Side-chain edits in a minibinder against phosphoglycolate phosphatase

The target was phosphoglycolate phosphatase from an uncultured Clostridium sp.

Target sequence: MKKAVIFDLDGTLIDSELFYLNLLLEFLKGKGMVLSFEEACKTVGAHNSPIWENVARAHGGSISGKALRQEYKDEFERKLRDRELDYSQMQFADVLPVLEKLRADGIRMAIASSSPHRIIRLVVEQQNWGNYFSVLVSGDDFQRSKPDPEIYRYTMKQLGTAPEETLVVEDSTYGIEAGKAAGVMVAARRDLRFGFHQEKADCLFDDMREILPKISDKYV

Starting binder sequence: MKSGYSREILEDHLQFLKRKMKQAKERIIEAIENGASPEELEDLIRQYGSLLEKAIRTIRKLQQA

Here is the predicted structure of the unmutated complex.
């Protein structure tokens, strides 16, 4: 029986990838720049996307890709500061039933996300998840991001669980790799939109209730 | 605000999903032609279904926009 579940946030607990693509494309549109939806999708899960330099160059090169990316980051930070980011419409319908069941059964739950602390707290607030997660961990606290296992190892330490007592729930290439490198069973939400490599996950699911048998035989 | 997304982004997302679903359907047909096992076909059907669920969610958001 597993004693804890660690959830990734984006693409796992909330359907946020389209939201972030919308923010990117609206930012570029406001600067008179064009990027196709398909090209924008290549930024999902990427650490060092060339998209910023490519877009800047395609539109005259008067601003560098680095400077353009920084302007986007500044605008994102302004939206966060001014509370213009609304995550309330990003629910996966299968999440809340699973959270309720795991809480009722005394399974400890954490979020381990590459997002900044303020984003994680904002999402938890807007989704009314204050009673489900005992541990919230941000990638901002670590020198290395996923696929490095450090975030999952740290989260297990905060939960007080061993790898064999823990389930990681993910969706992305790097997130799955991070969980596996931490020695943990990984269940992945299937997503074929963004070129994720999910074959290293211990199982794929289309409905999050499918993870319950991996936690305990009693859910069969 | 009902959806929180522009109509343009939702339409682009739906078109993107349609292209992915066409490719997934082609993989199913090719697998049948090549004698794929029932287990392989069931996995391909799940892959198609995953894209379809996202398309349905996008259509719902378009109806709210």
């Amino acid at each position: 029986m597993k004693k804890a579940v660690i959830f990734d946030l984006d693409g796992t607990l909330i359907d946020s990838e389209l939201f972030y693509l919308n923010l990117l494309l609206e930012f570029l549109k406001g600067k008179g720049m064009v990027l196709s939806f398909e090209e924008a999708c290549k930024t999902v899960g990427a650490h060092n996307s060339p998209i910023w330099e490519n877009v800047a160059r395609a539109h005259g090169g008067s601003i560098s890709g680095k400077a353009l990316r920084q302007e986007y980051k500044d605008e994102f930070e302004r939206k966060l500061r001014d509370r213009e980011l609304d995550y309330s419409q990003m629910q996966f319908a299968d999440v809340l039933p699973v959270l309720e069941k795991l809480r009722a059964d005394g399974i400890r739950m954490a979020i381990a996300s590459s997002s900044p602390h303020r984003i994680i707290r904002l999402v938890v607030e807007q989704q009314n998840w204050g009673n489900y997660f005992s541990v919230l961990v941000s990638g901002d606290d670590f020198q290395r991001s996923k696929p490095d296992p450090e975030i999952y190892r740290y989260t297990m330490k905060q939960l007080g669980t061993a790898p064999e007592e823990t389930l990681v729930v993910e969706d992305s290439t790097y997130g799955i790799e991070a969980g596996k490198a931490a020695g943990v069973m990984v269940a992945a939400r299937r997503d074929l939109r963004f070129g994720f490599h999910q074959e290293k996950a211990d199982c794929l699911f289309d409905d999050m209730r499918e993870i319950l048998p991996k936690i305990s035989d009693k859910y069969v | 605000m009902k959806s929180g997304y522009s109509r343009e982004i939702l339409e682009d997302h739906l078109q993107f999903l349609k292209r992915k679903m066409k490719q997934a359907k082609e993989r199913i047909i090719e697998a049948i032609e090549n004698g794929a096992s029932p287990e392989e076909l069931e996995d391909l059907i799940r892959q198609y279904g995953s894209l379809l669920e996202k398309a349905i969610r996008t259509i719902r958001k378009l109806q709210q926009a």

All structures and binding effects described here were computed, not measured, and may be mistaken.

The first step changed the binder's tyrosine 5 to leucine, histidine 13 to valine and leucine 51 to phenylalanine. The variant was expected to be a much weaker binder than the template, the best design so far, here the starting sequence. Tyr5, in a loop, had rested on the target's Leu18, Phe19 and Asn22. His13, in the first helix, had hydrogen-bonded to target Arg193, which valine's side chain cannot do, and Leu51, in the second, had met target Leu192. The variant could not be placed reliably, so its own contacts were unknown.

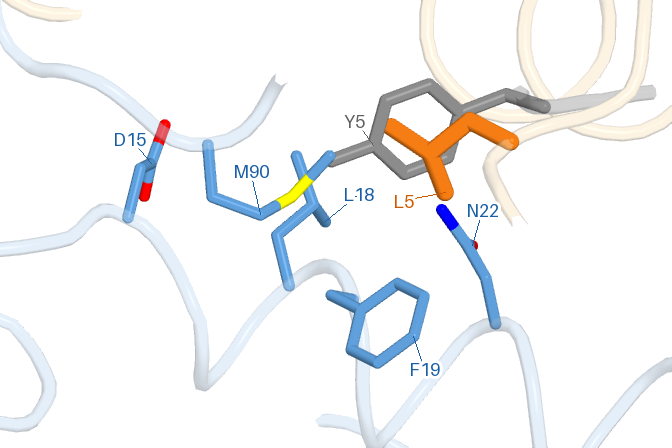
Tyrosine 5 to leucine near target Leu18, Phe19 and Asn22, with the old side chain gray, the new one orange and the target blue. These views use one predicted model apiece and draw its polar contacts as dashes; the text counts only contacts that most of the models share.

Changing serine 6 to alanine, leucine 10 to alanine and phenylalanine 16 to histidine was predicted to be strongly deleterious. Ser6 and Leu10 had only grazed the target, whereas Phe16 had lain against its Phe37, Glu38, Cys41 and Arg193. No dependable complex emerged, and the loss could not be assigned to one edit.

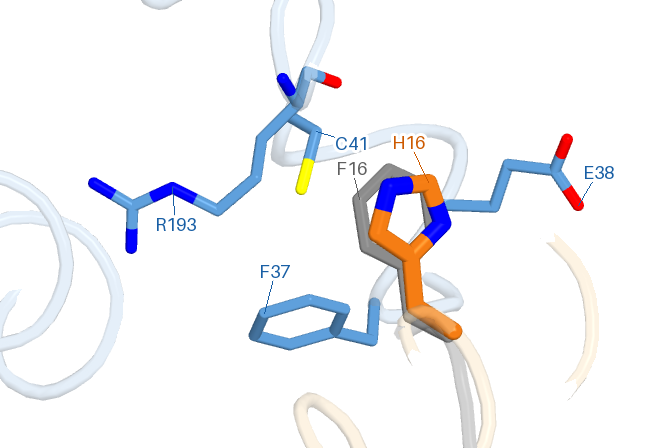
Phenylalanine 16 to histidine, laid onto the template's pose, near target Phe37, Glu38, Cys41 and Arg193.

Leucine 17 to aspartate with arginine 19 to leucine gave what was expected to be a far weaker binder. Leu17 had touched target Arg193, and Arg19 had formed a salt bridge with target Glu38. The binding mode became uncertain, perhaps because the pair removed a positive charge and added a negative one near that glutamate.

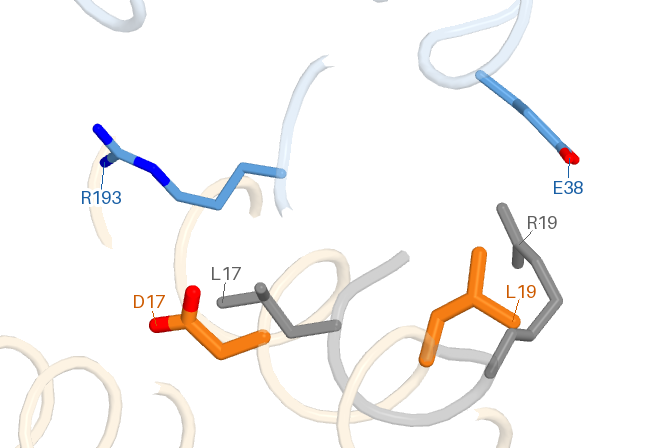
Arginine 19 to leucine and leucine 17 to aspartate, with target Glu38 and Arg193.

The next step combined phenylalanine 16 to glycine, arginine 19 to lysine and glutamine 47 to methionine, and was predicted to be highly deleterious. Lysine kept the charge facing target Glu38, and methionine could in principle replace Gln47 against target Leu192. Glycine, however, removed the ring beside target Phe37 and tends to destabilize helices, a plausible reason why no clear arrangement was found.

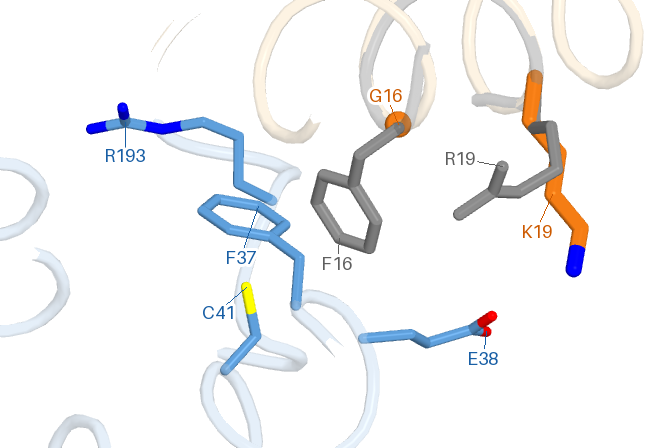
Phenylalanine 16 to glycine and arginine 19 to lysine, laid onto the template's pose, near target Phe37 and Glu38.

With tyrosine 5 to glutamate and serine 6 to lysine, the design was expected to bind much more weakly. Its position on the target was unresolved. Ser6 had been peripheral, so the likelier cause was exchanging an aromatic ring for a charge beside the target's nonpolar Leu18 and Phe19.

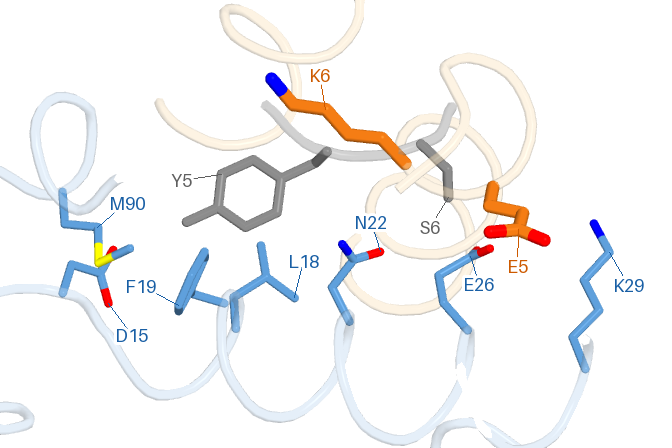
Tyrosine 5 to glutamate and serine 6 to lysine, laid onto the template's pose, near target Leu18, Phe19 and Asn22.

Arginine 19 to isoleucine and lysine 20 to aspartate were together predicted to be severely deleterious. Isoleucine could not keep the salt bridge to target Glu38, while aspartate reversed a charge that had only brushed target Leu192 and Arg193. Without a trustworthy model of the complex, an electrostatic explanation remained conjecture.

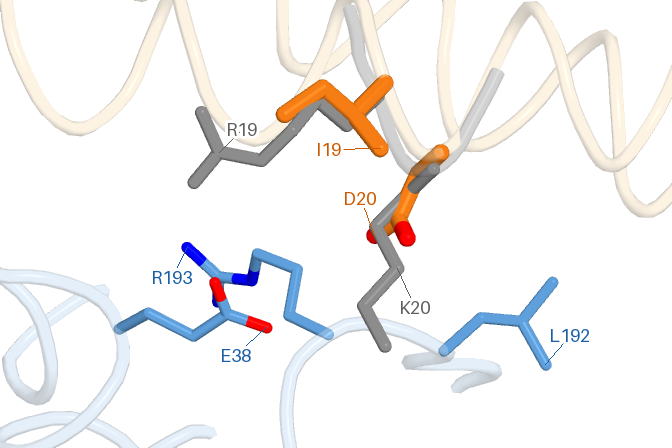
Arginine 19 to isoleucine and lysine 20 to aspartate, laid onto the template's pose, with target Glu38, Leu192 and Arg193.

A much weaker binder was expected from leucine 17 to tyrosine, arginine 46 to lysine and arginine 57 to leucine. Lysine retained the like charge near target Arg190, tyrosine added bulk beside target Arg193, and leucine gave up the salt bridge from Arg57 to target Asp15. Either of the latter two might explain why the variant had no settled placement.

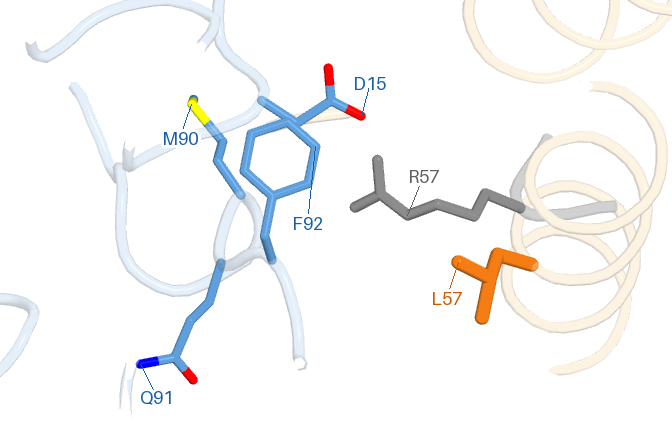
Arginine 57 to leucine near target Asp15 and Phe92.

Phenylalanine 16 to tyrosine, lysine 20 to glutamate and arginine 46 to lysine were predicted to be very deleterious as a set. The edits added a hydroxyl near target Phe37 and Glu38 and reversed a peripheral charge. No credible complex resulted, and the old contacts did not clearly explain so large a loss.

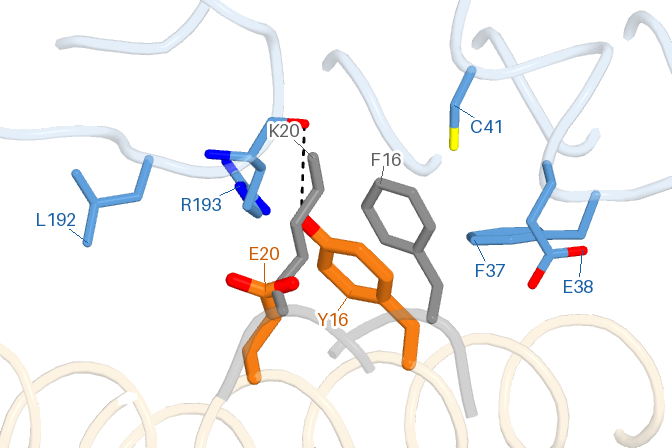
Phenylalanine 16 to tyrosine and lysine 20 to glutamate near target Phe37, Glu38 and Arg193.

Phenylalanine 16 to histidine, now paired with arginine 57 to glutamine, was expected to yield a far weaker binder. The pair shrank the ring beside target Phe37 and removed the charge facing target Asp15. The binder's orientation was undetermined, and the two effects could not be separated.

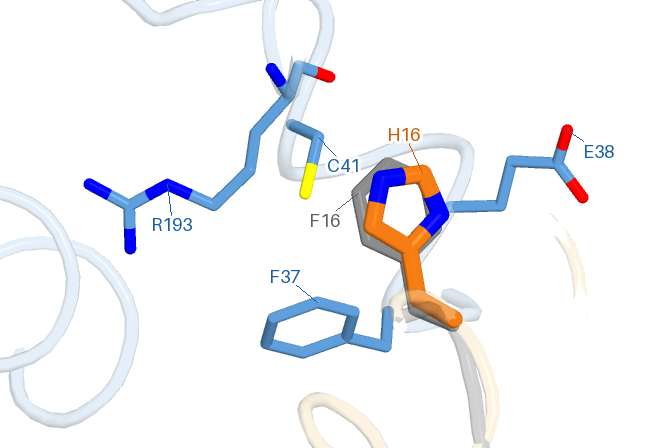
Phenylalanine 16 to histidine, laid onto the template's pose, beside target Phe37, Glu38, Cys41 and Arg193.

Glycine 4 to isoleucine with histidine 13 to tyrosine was predicted to be beneficial, and the variant became the template. Gly4 had scarcely reached the target, but Ile4 lay against its Phe19, Asp86 and Gln89 and made a backbone hydrogen bond to its Asn22. Tyr13 preserved the histidine's contacts with target Leu18 and Phe37 and the hydrogen bond to Arg193, while also resting against that arginine. Both edits probably buried more surface, although their shares were unknown.

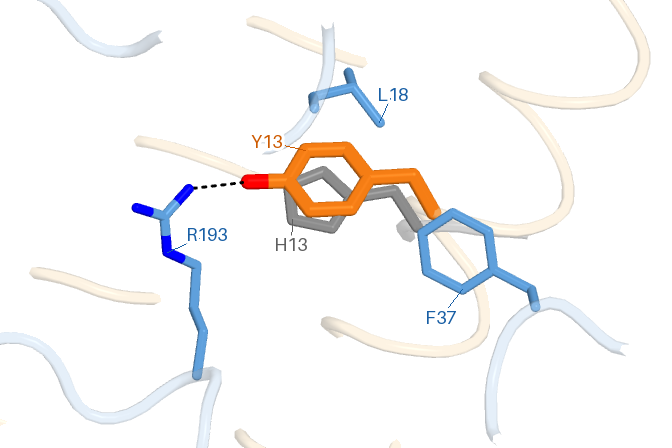
Histidine 13 to tyrosine among target Leu18, Phe37 and Arg193.

Tyrosine 13 to tryptophan and phenylalanine 16 to methionine produced what was expected to be a much weaker binder. Trp13 additionally reached target Leu21 and Phe194 but lost the hydrogen bond to Arg193. Met16 no longer touched target Cys41 or Phe194, and the salt bridge from binder Glu8 to target Lys29 disappeared. The larger ring apparently did not compensate for these losses.

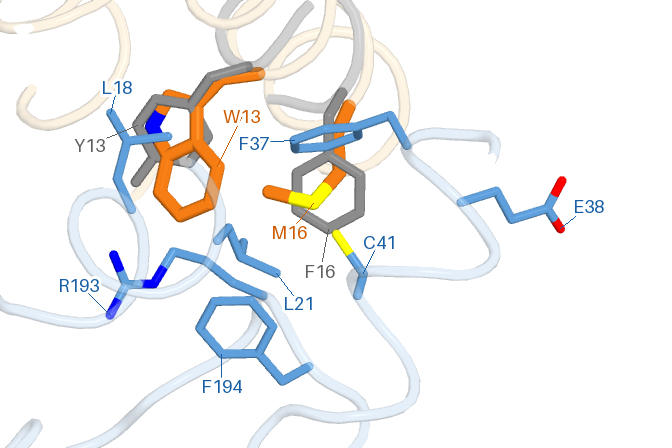
Tyrosine 13 to tryptophan and phenylalanine 16 to methionine near target Leu21, Phe37, Arg193 and Phe194.

Serine 6 to glutamine with leucine 17 to tyrosine was predicted to be strongly deleterious. Ser6 had sat at the fringe of target Asn22 and Glu26, and Leu17 against target Arg193. The variant could not be positioned with confidence. Tyr17 had now appeared in two such variants, suggesting crowding, though it was never tested alone.

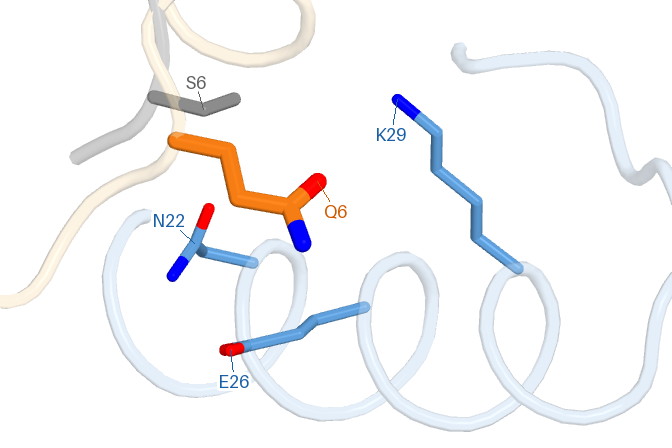
Serine 6 to glutamine near target Asn22, Glu26 and Lys29.

After isoleucine 9 to phenylalanine and serine 50 to tryptophan, the design was expected to be a stronger binder, and both edits entered the template. Phe9 kept the contacts with target Leu18, Asn22, Leu25 and Phe37 and added Leu21, apparently filling this largely hydrophobic helical surface better. Ser50 had no lasting contact in the previous template, whereas Trp50 covered the target loop from Arg190 to Arg193 and hydrogen-bonded to the Arg190 backbone. A broad indole can lie along such side chains while donating a hydrogen bond.

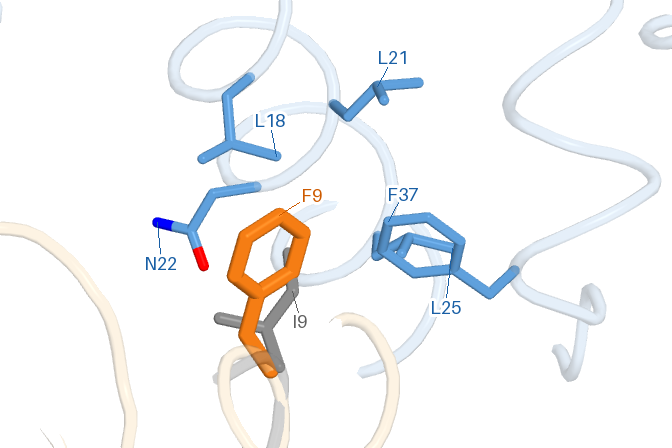
Isoleucine 9 to phenylalanine among target Leu18, Leu21, Asn22, Leu25 and Phe37.

The following step, methionine 1 to lysine, phenylalanine 16 to histidine and glutamate 53 to arginine, was predicted to be beneficial, and all three were carried forward. His16 stayed against target Phe37 and Glu38, gave up Cys41, and hydrogen-bonded to Glu38 and the Arg193 backbone. Lys1 lost the methionine's contact with target Gln89, and residue 53 had no stable partner before or after. The new hydrogen bonds may have helped, but His16 had also occurred in two much poorer variants, so any advantage presumably depended on the surrounding sequence.

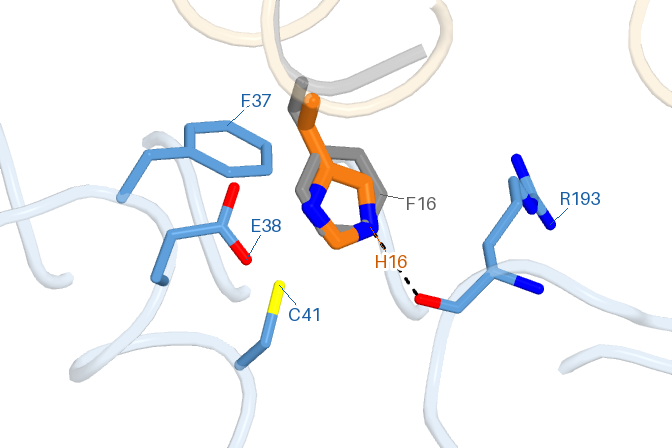
Phenylalanine 16 to histidine with target Phe37, Glu38, Cys41 and Arg193.

Glutamine 47 to glutamate with arginine 53 to glutamine was predicted to be neutral, and the template was retained. Glu47 touched target Leu192 as glutamine had, with no salt bridge to nearby target Arg190, and residue 53 remained unengaged. Charge seemed to matter little at these positions.

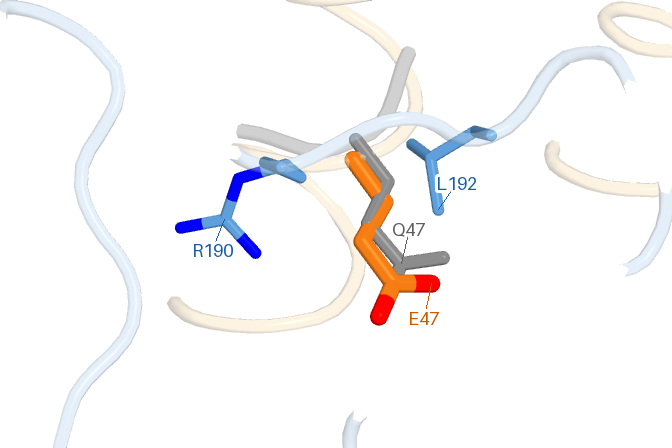
Glutamine 47 to glutamate near target Arg190 and Leu192.

Tyrosine 5 to leucine, tyrosine 13 to glutamine and glutamine 47 to valine gave a variant expected to be a far weaker binder. Leu5 kept only target Asn22, losing Leu18, Phe19 and the tyrosine's hydrogen bond to the Phe19 backbone. Gln13 lost its hold on target Arg193, while Val47 still met target Leu192. Removing the two tyrosines, each offering a ring and a hydroxyl, was the likeliest cause.

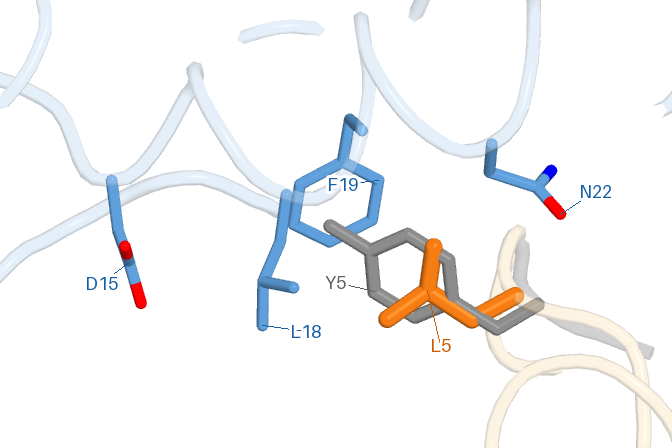
Tyrosine 5 to leucine beside target Leu18, Phe19 and Asn22.

The combination of phenylalanine 9 to tryptophan, leucine 17 to threonine and arginine 19 to lysine was predicted to be highly deleterious. Despite its size, Trp9 lost target Leu21 and Leu25, suggesting a poor fit, and Thr17 fell away from target Arg193. Lys19 formed a salt bridge with target Glu38, which Arg19 had merely touched in this template, but binder His16 lost its hydrogen bond to that glutamate.

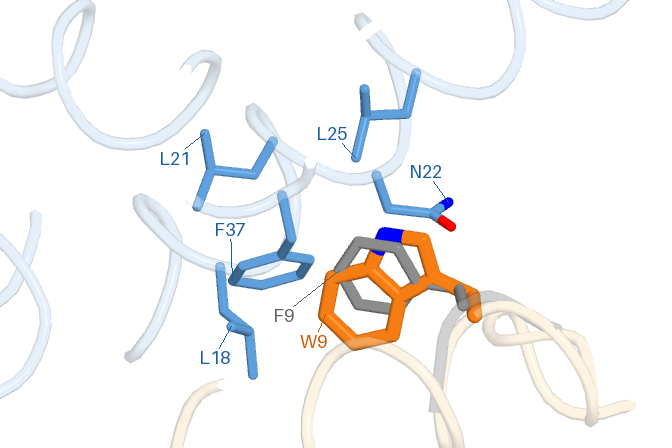
Phenylalanine 9 to tryptophan among target Leu18, Leu21, Leu25 and Phe37.

With phenylalanine 9 to serine and arginine 19 to glutamate, a much weaker binder was expected. Ser9 reached only target Asn22, probably leaving the hydrophobic surface uncovered, and Glu19 lost contact with the like-charged target Glu38. A new salt bridge from binder Lys1 to target Asp86 evidently did not make up the difference.

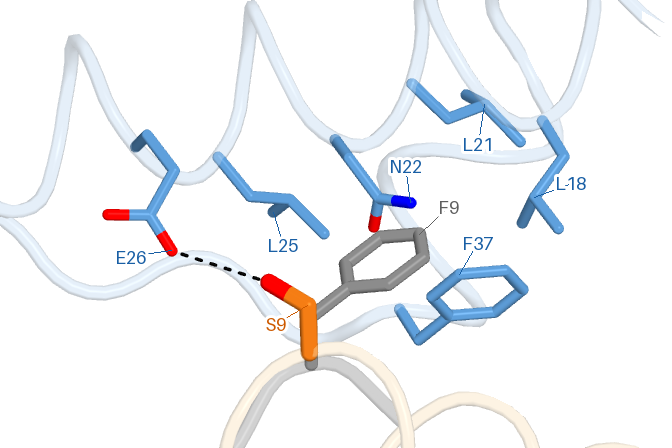
Phenylalanine 9 to serine near target Leu18, Leu21, Asn22, Leu25 and Phe37.

The best design therefore carried Lys1, Ile4, Phe9, Tyr13, His16, Trp50 and Arg53. It had a confidently modelled interface and was expected to be a far stronger binder than the starting sequence.

Final binder sequence: KKSIYSREFLEDYLQHLKRKMKQAKERIIEAIENGASPEELEDLIRQYGWLLRKAIRTIRKLQQA

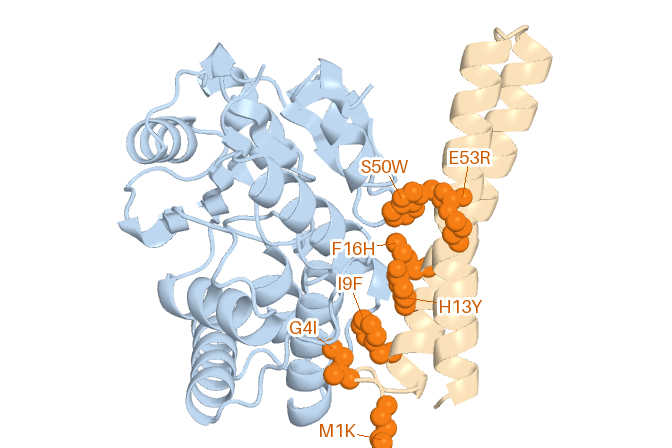
The final complex, with the target pale blue, the binder pale orange and side chains differing from the start as orange spheres.

Because edits were always grouped, preferences at single positions remained inferences. The predictions favored covering the target's helical surface from Leu18 to Phe37 with binder Ile4, Tyr5, Phe9 and Tyr13, and its Arg190 to Arg193 loop with Trp50. They favored rings that also hydrogen-bonded at binder positions 5, 13, 16 and 50, along with Leu17 against target Arg193, Arg19 near target Glu38 and Glu8 opposite target Lys29. Binder positions 47 and 53 appeared tolerant. The predictions disfavored variants with tryptophan at 9 or 13, serine at 9, a nonaromatic residue at 5, 13 or 16, or any tested replacement of Leu17, Arg19 or Arg57.